# A nanobody against an Acinetobacter alpha/beta hydrolase

The target is an alpha/beta hydrolase from an unclassified Acinetobacter, possibly one domain of the full protein.

Target sequence: MPWIQKNAPAKVDSKKTVLLGSSLGGLSSAYLALENPNQISHVVPLSGSFWWQNAPTDLPNGMSKIIRDKTSQPKQHWFITANSYESSRNNNELSILETSPIVAADLKSKGHDVHYQSYIGGHSYAVWQVALQDALKHFFVHK

Starting nanobody, numbered sequentially rather than by an antibody scheme: QVQLQESGGGLVQPGGSLRLSCAASGTITDDHHFGWYRQAPGKERELVASIGRSDFEYYAESVEGRFTISRDNVKNTLYLQMNSLKPEDTAMYYCRDISRRSWGQGTQVTVSS

This is the structural model for those sequences.
């Protein structure tokens, strides 16, 4: 089955690179950003598949372990989203809606600049288009 | 190994307030993720609010601005302050240690119409 994944790096200026993706692409974007902190300054995981297995028994998901194990990392800017109908627990005990704010909390505990936003809707491109616009406004437009 | 017990539920009029408590038999620490869930009759259990590392708070859109999660690590207690209650907030409320995958027994909140 073809995946609706979005990894779309965008460069705003010479020191700002945005990595973004939805679903499995959101998980991949988060992983790649943490592995490349000097190249990726802004990250937009949209409905990221953070429920992914391999968590230790004292951690809620595998991304929590990855974040815990990172030390002395440059601050990155995160806009993390999940949607209100993404409550299915397909593989284990936690859904996208449950794990996304947990990942936000873990990243904030490591000194990252983190915004979490939920939306009304399902696992769909229509909601992700709105969320992406909001992320870019949040990062790059004055409030 | 953490045992969780909710209290503070009850019957309340629309617009009223309740404060739920969740007592833990073990240590509640600021390096774990805790949450309040609710389950209305005939519906799936849903996450209402969570508090994680660095006291990072999450709220479901349906309760944002009305509910406040907090914890007291000295008393090993998690709280949910519920204000401006609506009939659609009627549910069994559960606390959870999300990091350890432990559930409380639940406390009923009923908002009469």
């Amino acid at each position: 089955m073809p995946w609706i994944q979005k990894n779309a790096p965008a460069k705003v200026d010479s020191k700002k690179t945005v990595l973004l993706g939805s679903s499995l692409g959101g998980l991949s974007s988060a992983y790649l950003a943490l592995e490349n902190p000097n190249q990726i300054s802004h990250v937009v995981p949209l409905s990221g598949s953070f429920w992914w297995q391999n968590a230790p028994t004292d951690l809620p998901n595998g991304m929590s372990k990855i974040i815990r194990d990172k030390t002395s990392q440059p601050k990155q800017h995160w806009f993390i989203t999940a949607n209100s109908y993404e409550s299915s627990r397909n593989n284990n005990e936690l859904s996208i809606l449950e794990t996304s704010p947990i990942v936000a909390a873990d990243l904030k505990s490591k000194g990252h600049d983190v915004h979490y936003q939920s939306y009304i809707g399902g696992h769909s491109y229509a909601v992700w288009q709105v969320a992406l616009q909001d992320a870019l406004k949040h990062f790059f437009v004055h409030k | 190994q953490v045992q969780l017990q909710e209290s503070g539920g009850g019957l309340v009029q629309p617009g009223g307030s309740l404060r739920l408590s969740c007592a833990a038999s073990g240590t509640i620490t600021d390096d774990h993720h805790f949450g309040w869930y609710r389950q209305a009759p005939g519906k799936e259990r849903e996450l209402v609010a969570s508090i994680g590392r660095s006291d990072f708070e999450y709220y479901a859109e349906s309760v944002e601005g009305r509910f406040t999660i907090s914890r007291d690590n000295v008393k090993n207690t998690l709280y949910l302050q519920m204000n401006s209650l609506k009939p659609e907030d009627t549910a069994m409320y559960y606390c959870r240690d999300i990091s350890r995958r432990s559930w409380g027994q639940g406390t009923q909140v009923t908002v009469s119409s």

Every structure and every verdict on binding here comes from computation, not experiment.

## The CDR2 and CDR3 loops

Problem 1. What does Phe56Asn do to predicted affinity for the target?

Solution. It reduces it. In the starting design, which is the current lead, this CDR2 ring rests on the target's helical Ala104, Ala105 and Lys108. The variant has no reliable pose. A small polar amide is probably a poor cover for alanine methyls and the hydrocarbon stem of a lysine.

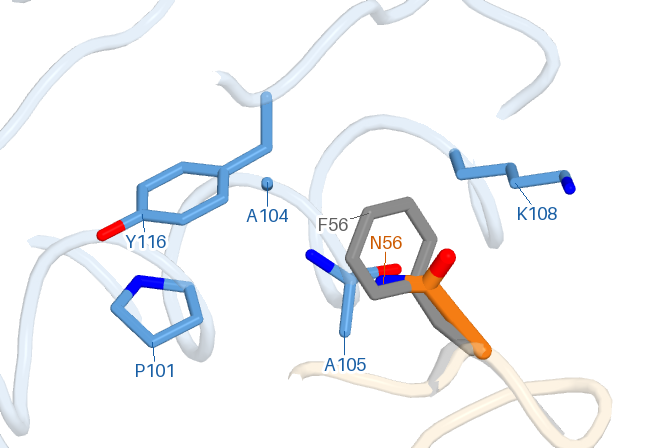
Phe56Asn overlaid on the lead's pose near target Ala104, Ala105 and Lys108, with the old side chain gray, the new one orange and target residues blue. In every panel, a dashed line is a polar contact in that particular model; a bond that most other predictions lack is treated as absent in the text.

Problem 2. Does predicted binding survive Arg101Asp intact?

Solution. No, it weakens sharply. This CDR3 arginine forms a salt bridge with target Glu93 and hydrogen-bonds to the backbone of target Thr57 and Leu59. Aspartate cannot be placed with confidence, plausibly because it is short, donates no side-chain hydrogen bonds and would repel the glutamate.

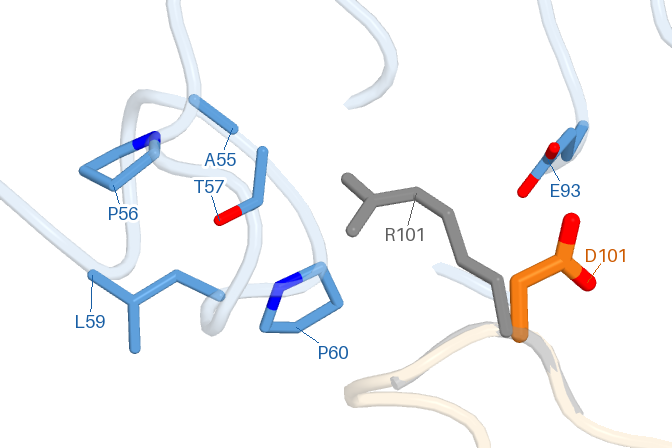
Arg101Asp overlaid on the lead's pose near target Thr57, Leu59 and Glu93.

Problem 3. Is the Gly52Phe variant expected to be a poorer binder than the current lead?

Solution. Yes, a much poorer one. Gly52 in CDR2 only grazes target Ala105, and adding a ring leaves the pose uncertain. A light contact need not mean spare room: the ring may be too bulky, or the loop may need glycine's flexibility.

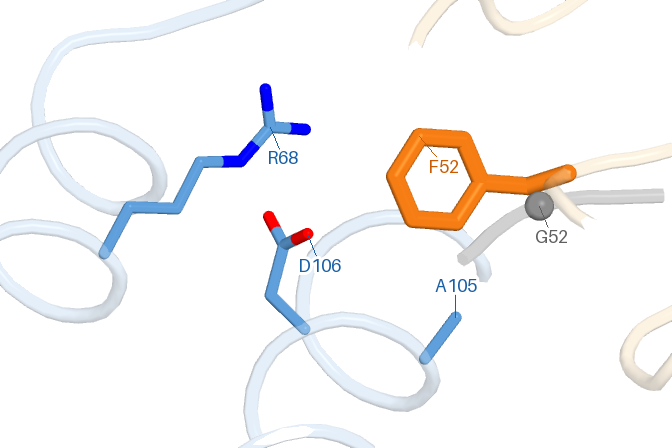
Gly52Phe with target Arg68, Ala105 and Asp106.

Problem 4. Would the Arg53Tyr variant be predicted to bind better or worse than the current lead?

Solution. Neither; about the same. The CDR2 arginine leans on target Ser109, whereas tyrosine meets target Ala105 and hydrogen-bonds to Asp106. Binder Asp55 gains a salt bridge to target Lys108, but binder His33 loses its own bond to Asp106. These and other shifts appear to cancel, so the current lead stays.

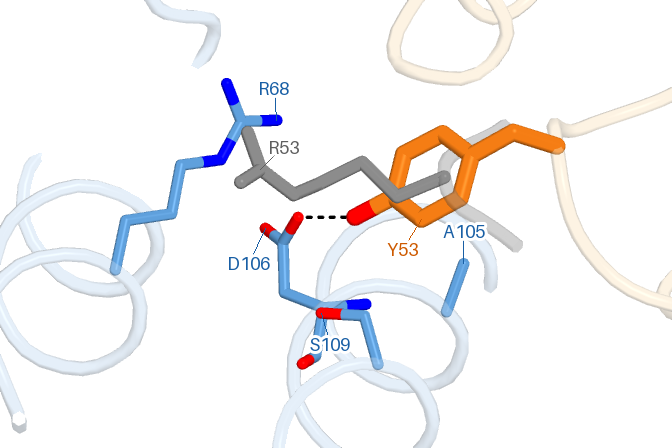
Arg53Tyr with target Ala105, Asp106 and Ser109.

Problem 5. How does Arg53Leu change modelled affinity?

Solution. It leaves it about where it is. Leucine keeps the contact with target Ser109 and adds Arg68 and Asp106, while binder Arg100 gains a salt bridge to target Asp58. The extra contacts bring no clear advantage, and the mutation is not kept. Position 53 seems to need no positive charge.

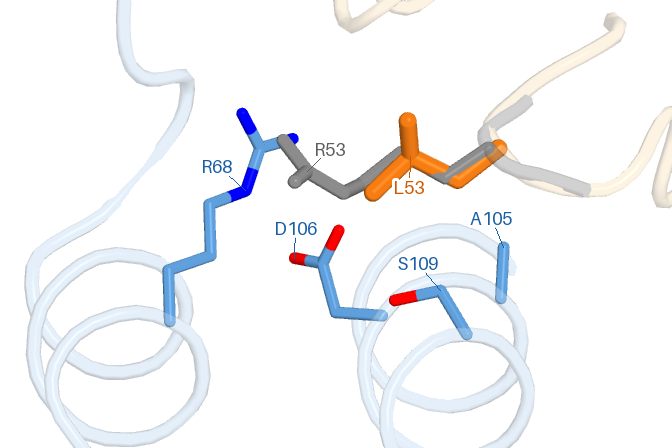
Arg53Leu with target Arg68, Asp106 and Ser109.

Problem 6. Does binding come through Arg101Phe intact in the prediction?

Solution. No, it falls steeply, and no dependable pose emerges. Phenylalanine offers bulk, but can reproduce neither the salt bridge to target Glu93 nor the bonds to the target backbone. Since both an acid and a neutral ring fare badly, arginine's charged, hydrogen-bonding tip is probably what matters.

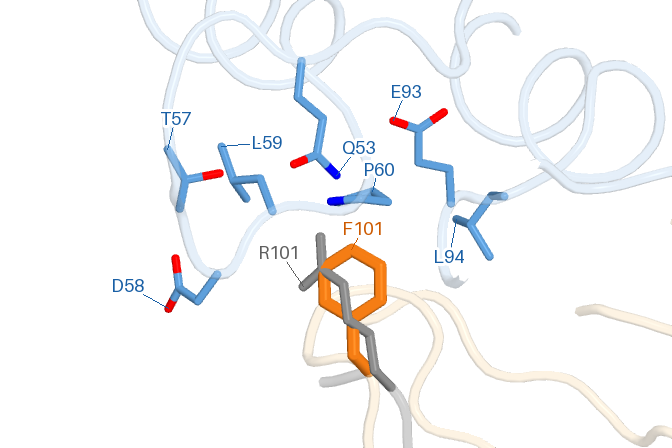
Arg101Phe with target Thr57, Leu59, Glu93 and Leu94.

Problem 7. Does Ser54Asp make a poorer predicted binder than the current lead?

Solution. Yes, a poorer one. This CDR2 serine just brushes target Ser109, and the aspartate variant has no trustworthy pose. So slight a contact explains little, though a carboxylate may be costly to strip of water here.

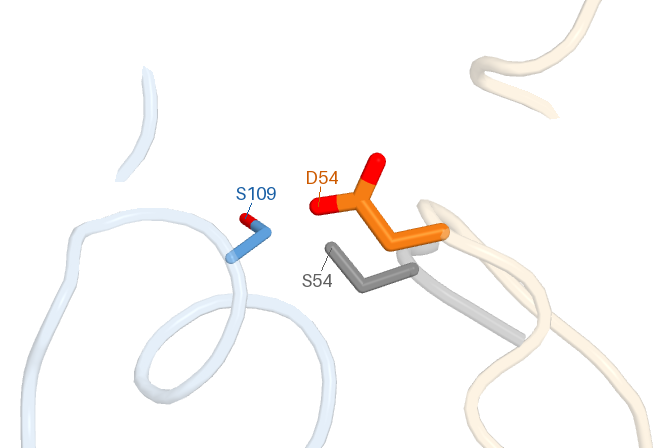
Ser54Asp beside target Ser109.

Problem 8. Should we expect Arg53His + Arg96Phe to bind better or worse than the current lead?

Solution. Far worse, with no convincing pose. Binder Arg53 touches target Ser109, while Arg96 in CDR3 forms salt bridges with target Glu93 and Glu98. Losing those bridges is the likelier cause, given that position 53 accepts tyrosine and leucine, but this trial cannot separate the two mutations.

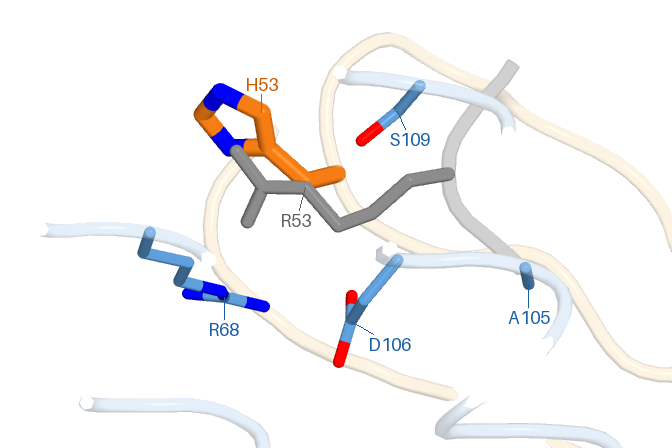
Arg53His with target Arg68, Asp106 and Ser109.

## CDR1 against the target helix

Problem 9. What is the predicted effect of His33Asn on affinity?

Solution. It changes little. The binder's histidine lies against target Pro60 and Ile102 and hydrogen-bonds to Asp106. Asparagine retains only Ile102, while the backbone of binder Asp31 gains a bond to target Arg68. The bond to Asp106 therefore looks dispensable. The current lead keeps its histidine.

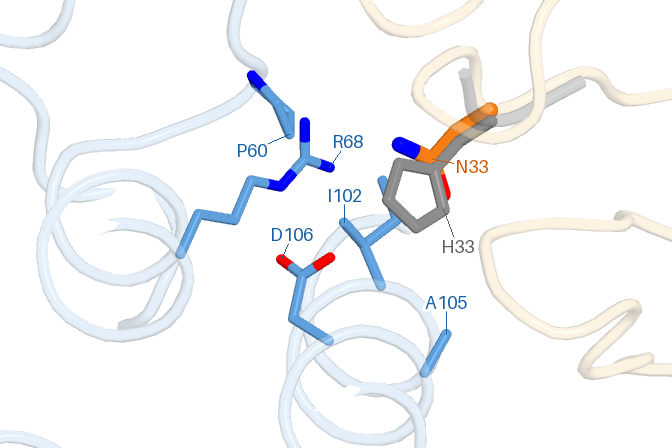
His33Asn with target Pro60, Ile102 and Asp106.

Problem 10. Does modelled binding hold up under His33Lys?

Solution. No, it weakens greatly. We might picture lysine pairing with target Asp106, but no credible pose replaces the one histidine supports. Compact, neutral asparagine is tolerated, so the trouble may be lysine's length, or a charge pressed against the target's nonpolar Pro60 and Ile102.

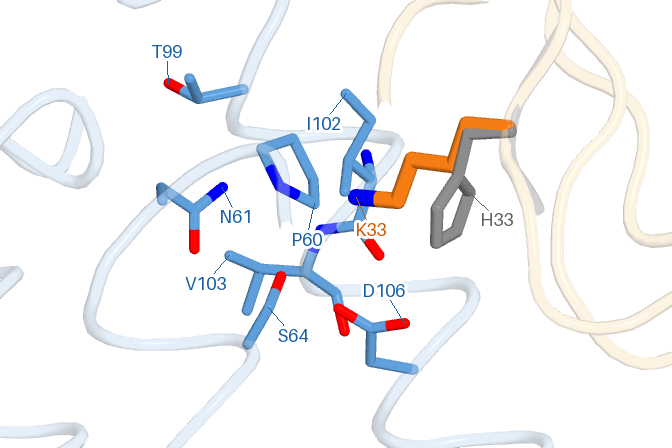
His33Lys overlaid on the lead's pose near target Pro60, Ile102 and Asp106.

## The far end of CDR2 and the edge of CDR1

Problem 11. Is the Tyr58Ala variant computed to bind more poorly than the current lead?

Solution. No, it binds better in the model and becomes the current lead. Alanine touches the same target residues as the CDR2 tyrosine, Pro101 and Tyr116. Binder Phe56 now reaches Val114 on a target strand, although binder His33 lets go of target Pro60 and Asp106. Perhaps removing the ring lets the loop settle more comfortably, with a methyl group sufficient for the local contact.

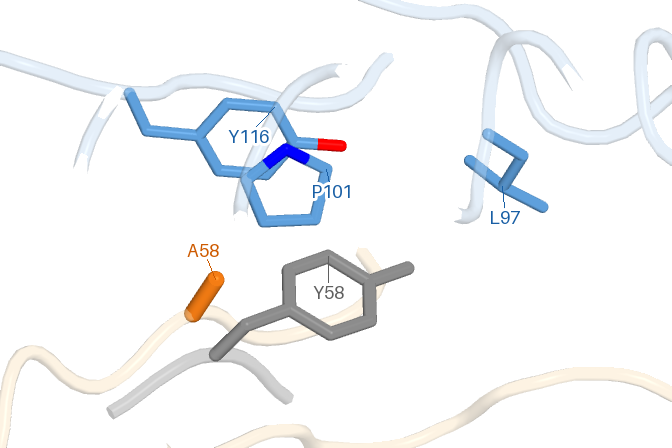
Tyr58Ala with target Leu97, Pro101 and Tyr116.

Problem 12. Would Phe34Met + Glu57Pro be modelled as binding better or worse than the current lead?

Solution. Better, and both mutations are carried forward. Neither position 34 in CDR1 nor position 57 in CDR2 touches the target steadily, before or after, and binder Glu61 loses a hydrogen bond to the backbone of target Ile120. The contacts do not explain the gain. Proline might stiffen the loop, or methionine might adjust internal packing, but neither is tested alone.

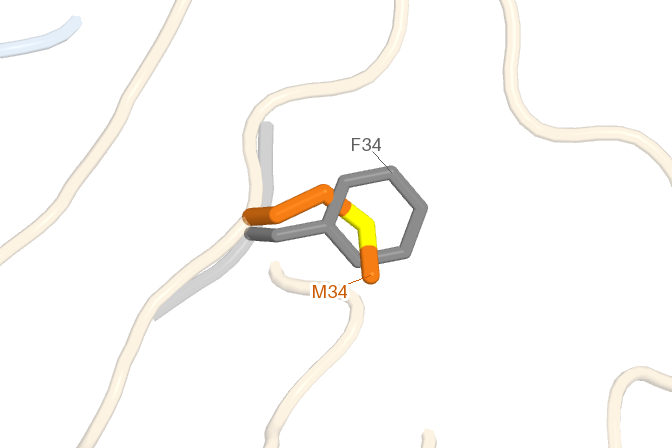
Phe34Met, with no target residue close enough to draw.

## Around the target's Glu98, Ile102 and Ser109

Problem 13. What does Arg96His do to expected affinity?

Solution. It reduces it drastically. In the current lead, binder Arg96 forms a salt bridge with target Glu98. Histidine, shorter and mostly uncharged, hydrogen-bonds to target Arg89 instead. This single mutation suggests that the charge pair is important, which also fits the earlier result with phenylalanine.

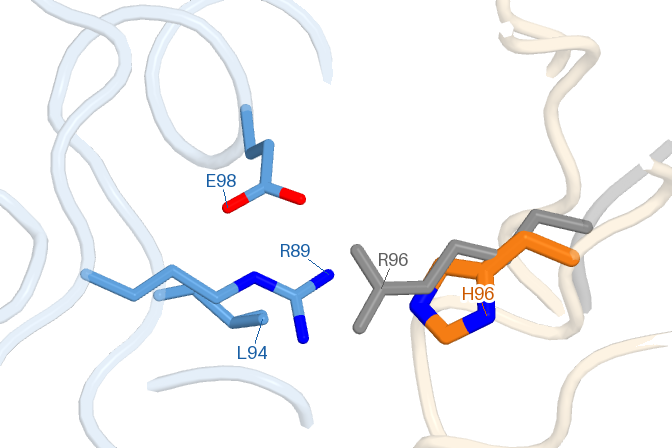
Arg96His with target Arg89, Leu94 and Glu98.

Problem 14. Is predicted binding still intact after Ser50Gln?

Solution. No, it weakens. The CDR2 serine scarcely reaches target Pro101, whereas glutamine presses against it and hydrogen-bonds to the backbone of target Glu98. Binder His33 also gains a bond to target Arg68. These added contacts do not account for a loss, though crowding or the cost of burying an amide might.

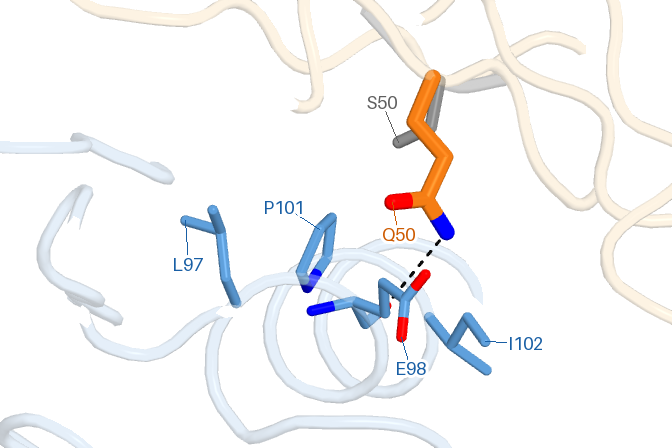
Ser50Gln with target Leu97, Glu98, Pro101 and Ile102.

Problem 15. Is His33Leu + Ile98Val predicted to give a poorer binder than the current lead?

Solution. Yes, a far poorer one, whose pose is unresolved. In the current lead, binder His33 contacts target Ile102, and Ile98 in CDR3 contacts target Leu94. Both replacements are hydrophobic, like those partners, but leucine may fit badly or valine may fall short. We cannot assign the loss to either alone.

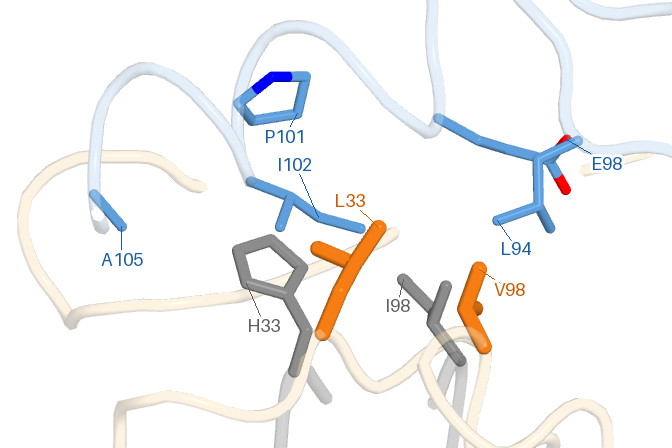
His33Leu + Ile98Val with target Leu94, Pro101 and Ile102.

Problem 16. Would the Ser54Ala variant have better or worse predicted binding than the current lead?

Solution. Better, and the mutation is kept. Where serine merely skims target Ser109, alanine nestles against both Lys108 and Ser109, and binder Arg53 gains contact with target Asp106. Together with the aspartate result, this suggests that the spot prefers a small nonpolar group to a polar or acidic one.

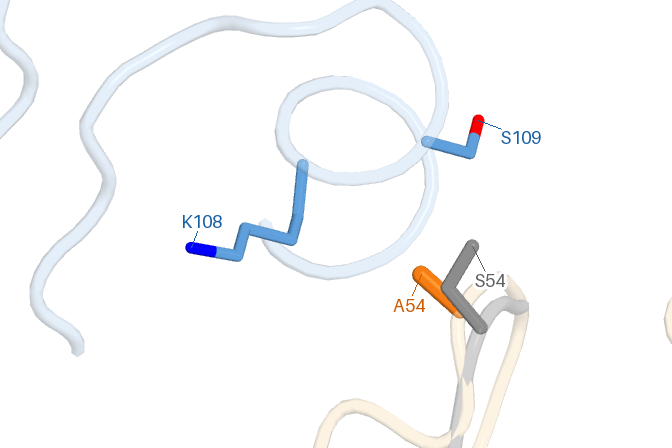
Ser54Ala with target Lys108 and Ser109.

## The whole interface

The best design carries Phe34Met + Ser54Ala + Glu57Pro + Tyr58Ala. Its modelled interface is confident, and it is predicted to bind far better than the starting nanobody.

Final sequence: QVQLQESGGGLVQPGGSLRLSCAASGTITDDHHMGWYRQAPGKERELVASIGRADFPAYAESVEGRFTISRDNVKNTLYLQMNSLKPEDTAMYYCRDISRRSWGQGTQVTVSS

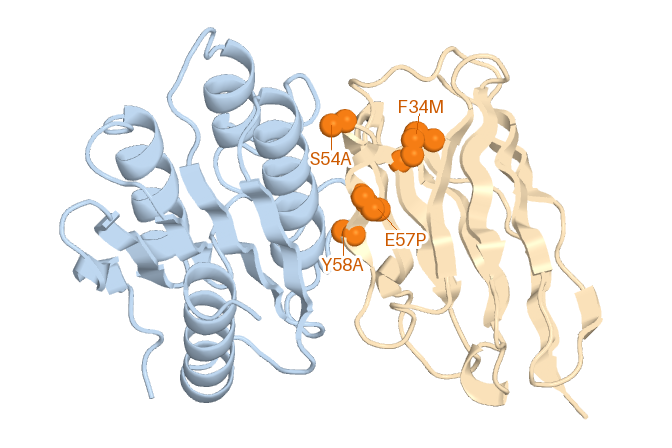
The final complex, with the target pale blue, the binder pale orange and the side chains that differ from the start shown as orange spheres.

What does this target want from a binder? The predictions favor arginine at binder positions 96 and 101. Arg96 pairs with target Glu98, which the binder's framework residues Tyr37 and Leu47 also contact. Arg101 begins beside target Glu93 but ends up touching Leu94 and bonding to the backbone of Asn92, so its exact partners are less certain.

Along the target's helix and neighbouring strand, the predictions favor one large hydrophobic ring among small side chains. Binder Phe56 covers target Ala104, Ala105, Lys108, Val114 and Tyr116, flanked by alanines at binder positions 54 and 58, with Ser50 and Gly52 left small. Binder position 33 suits histidine or asparagine against target Ile102, while position 53 accepts arginine, tyrosine or leucine. Met34 and Pro57 are supported only as a pair.

The changes to avoid, on these predictions, are removing either key arginine, adding bulk at binder position 50 or 52, and placing lysine at 33, aspartate at 54 or asparagine at 56. The combination of Leu33 and Val98 is also disfavored.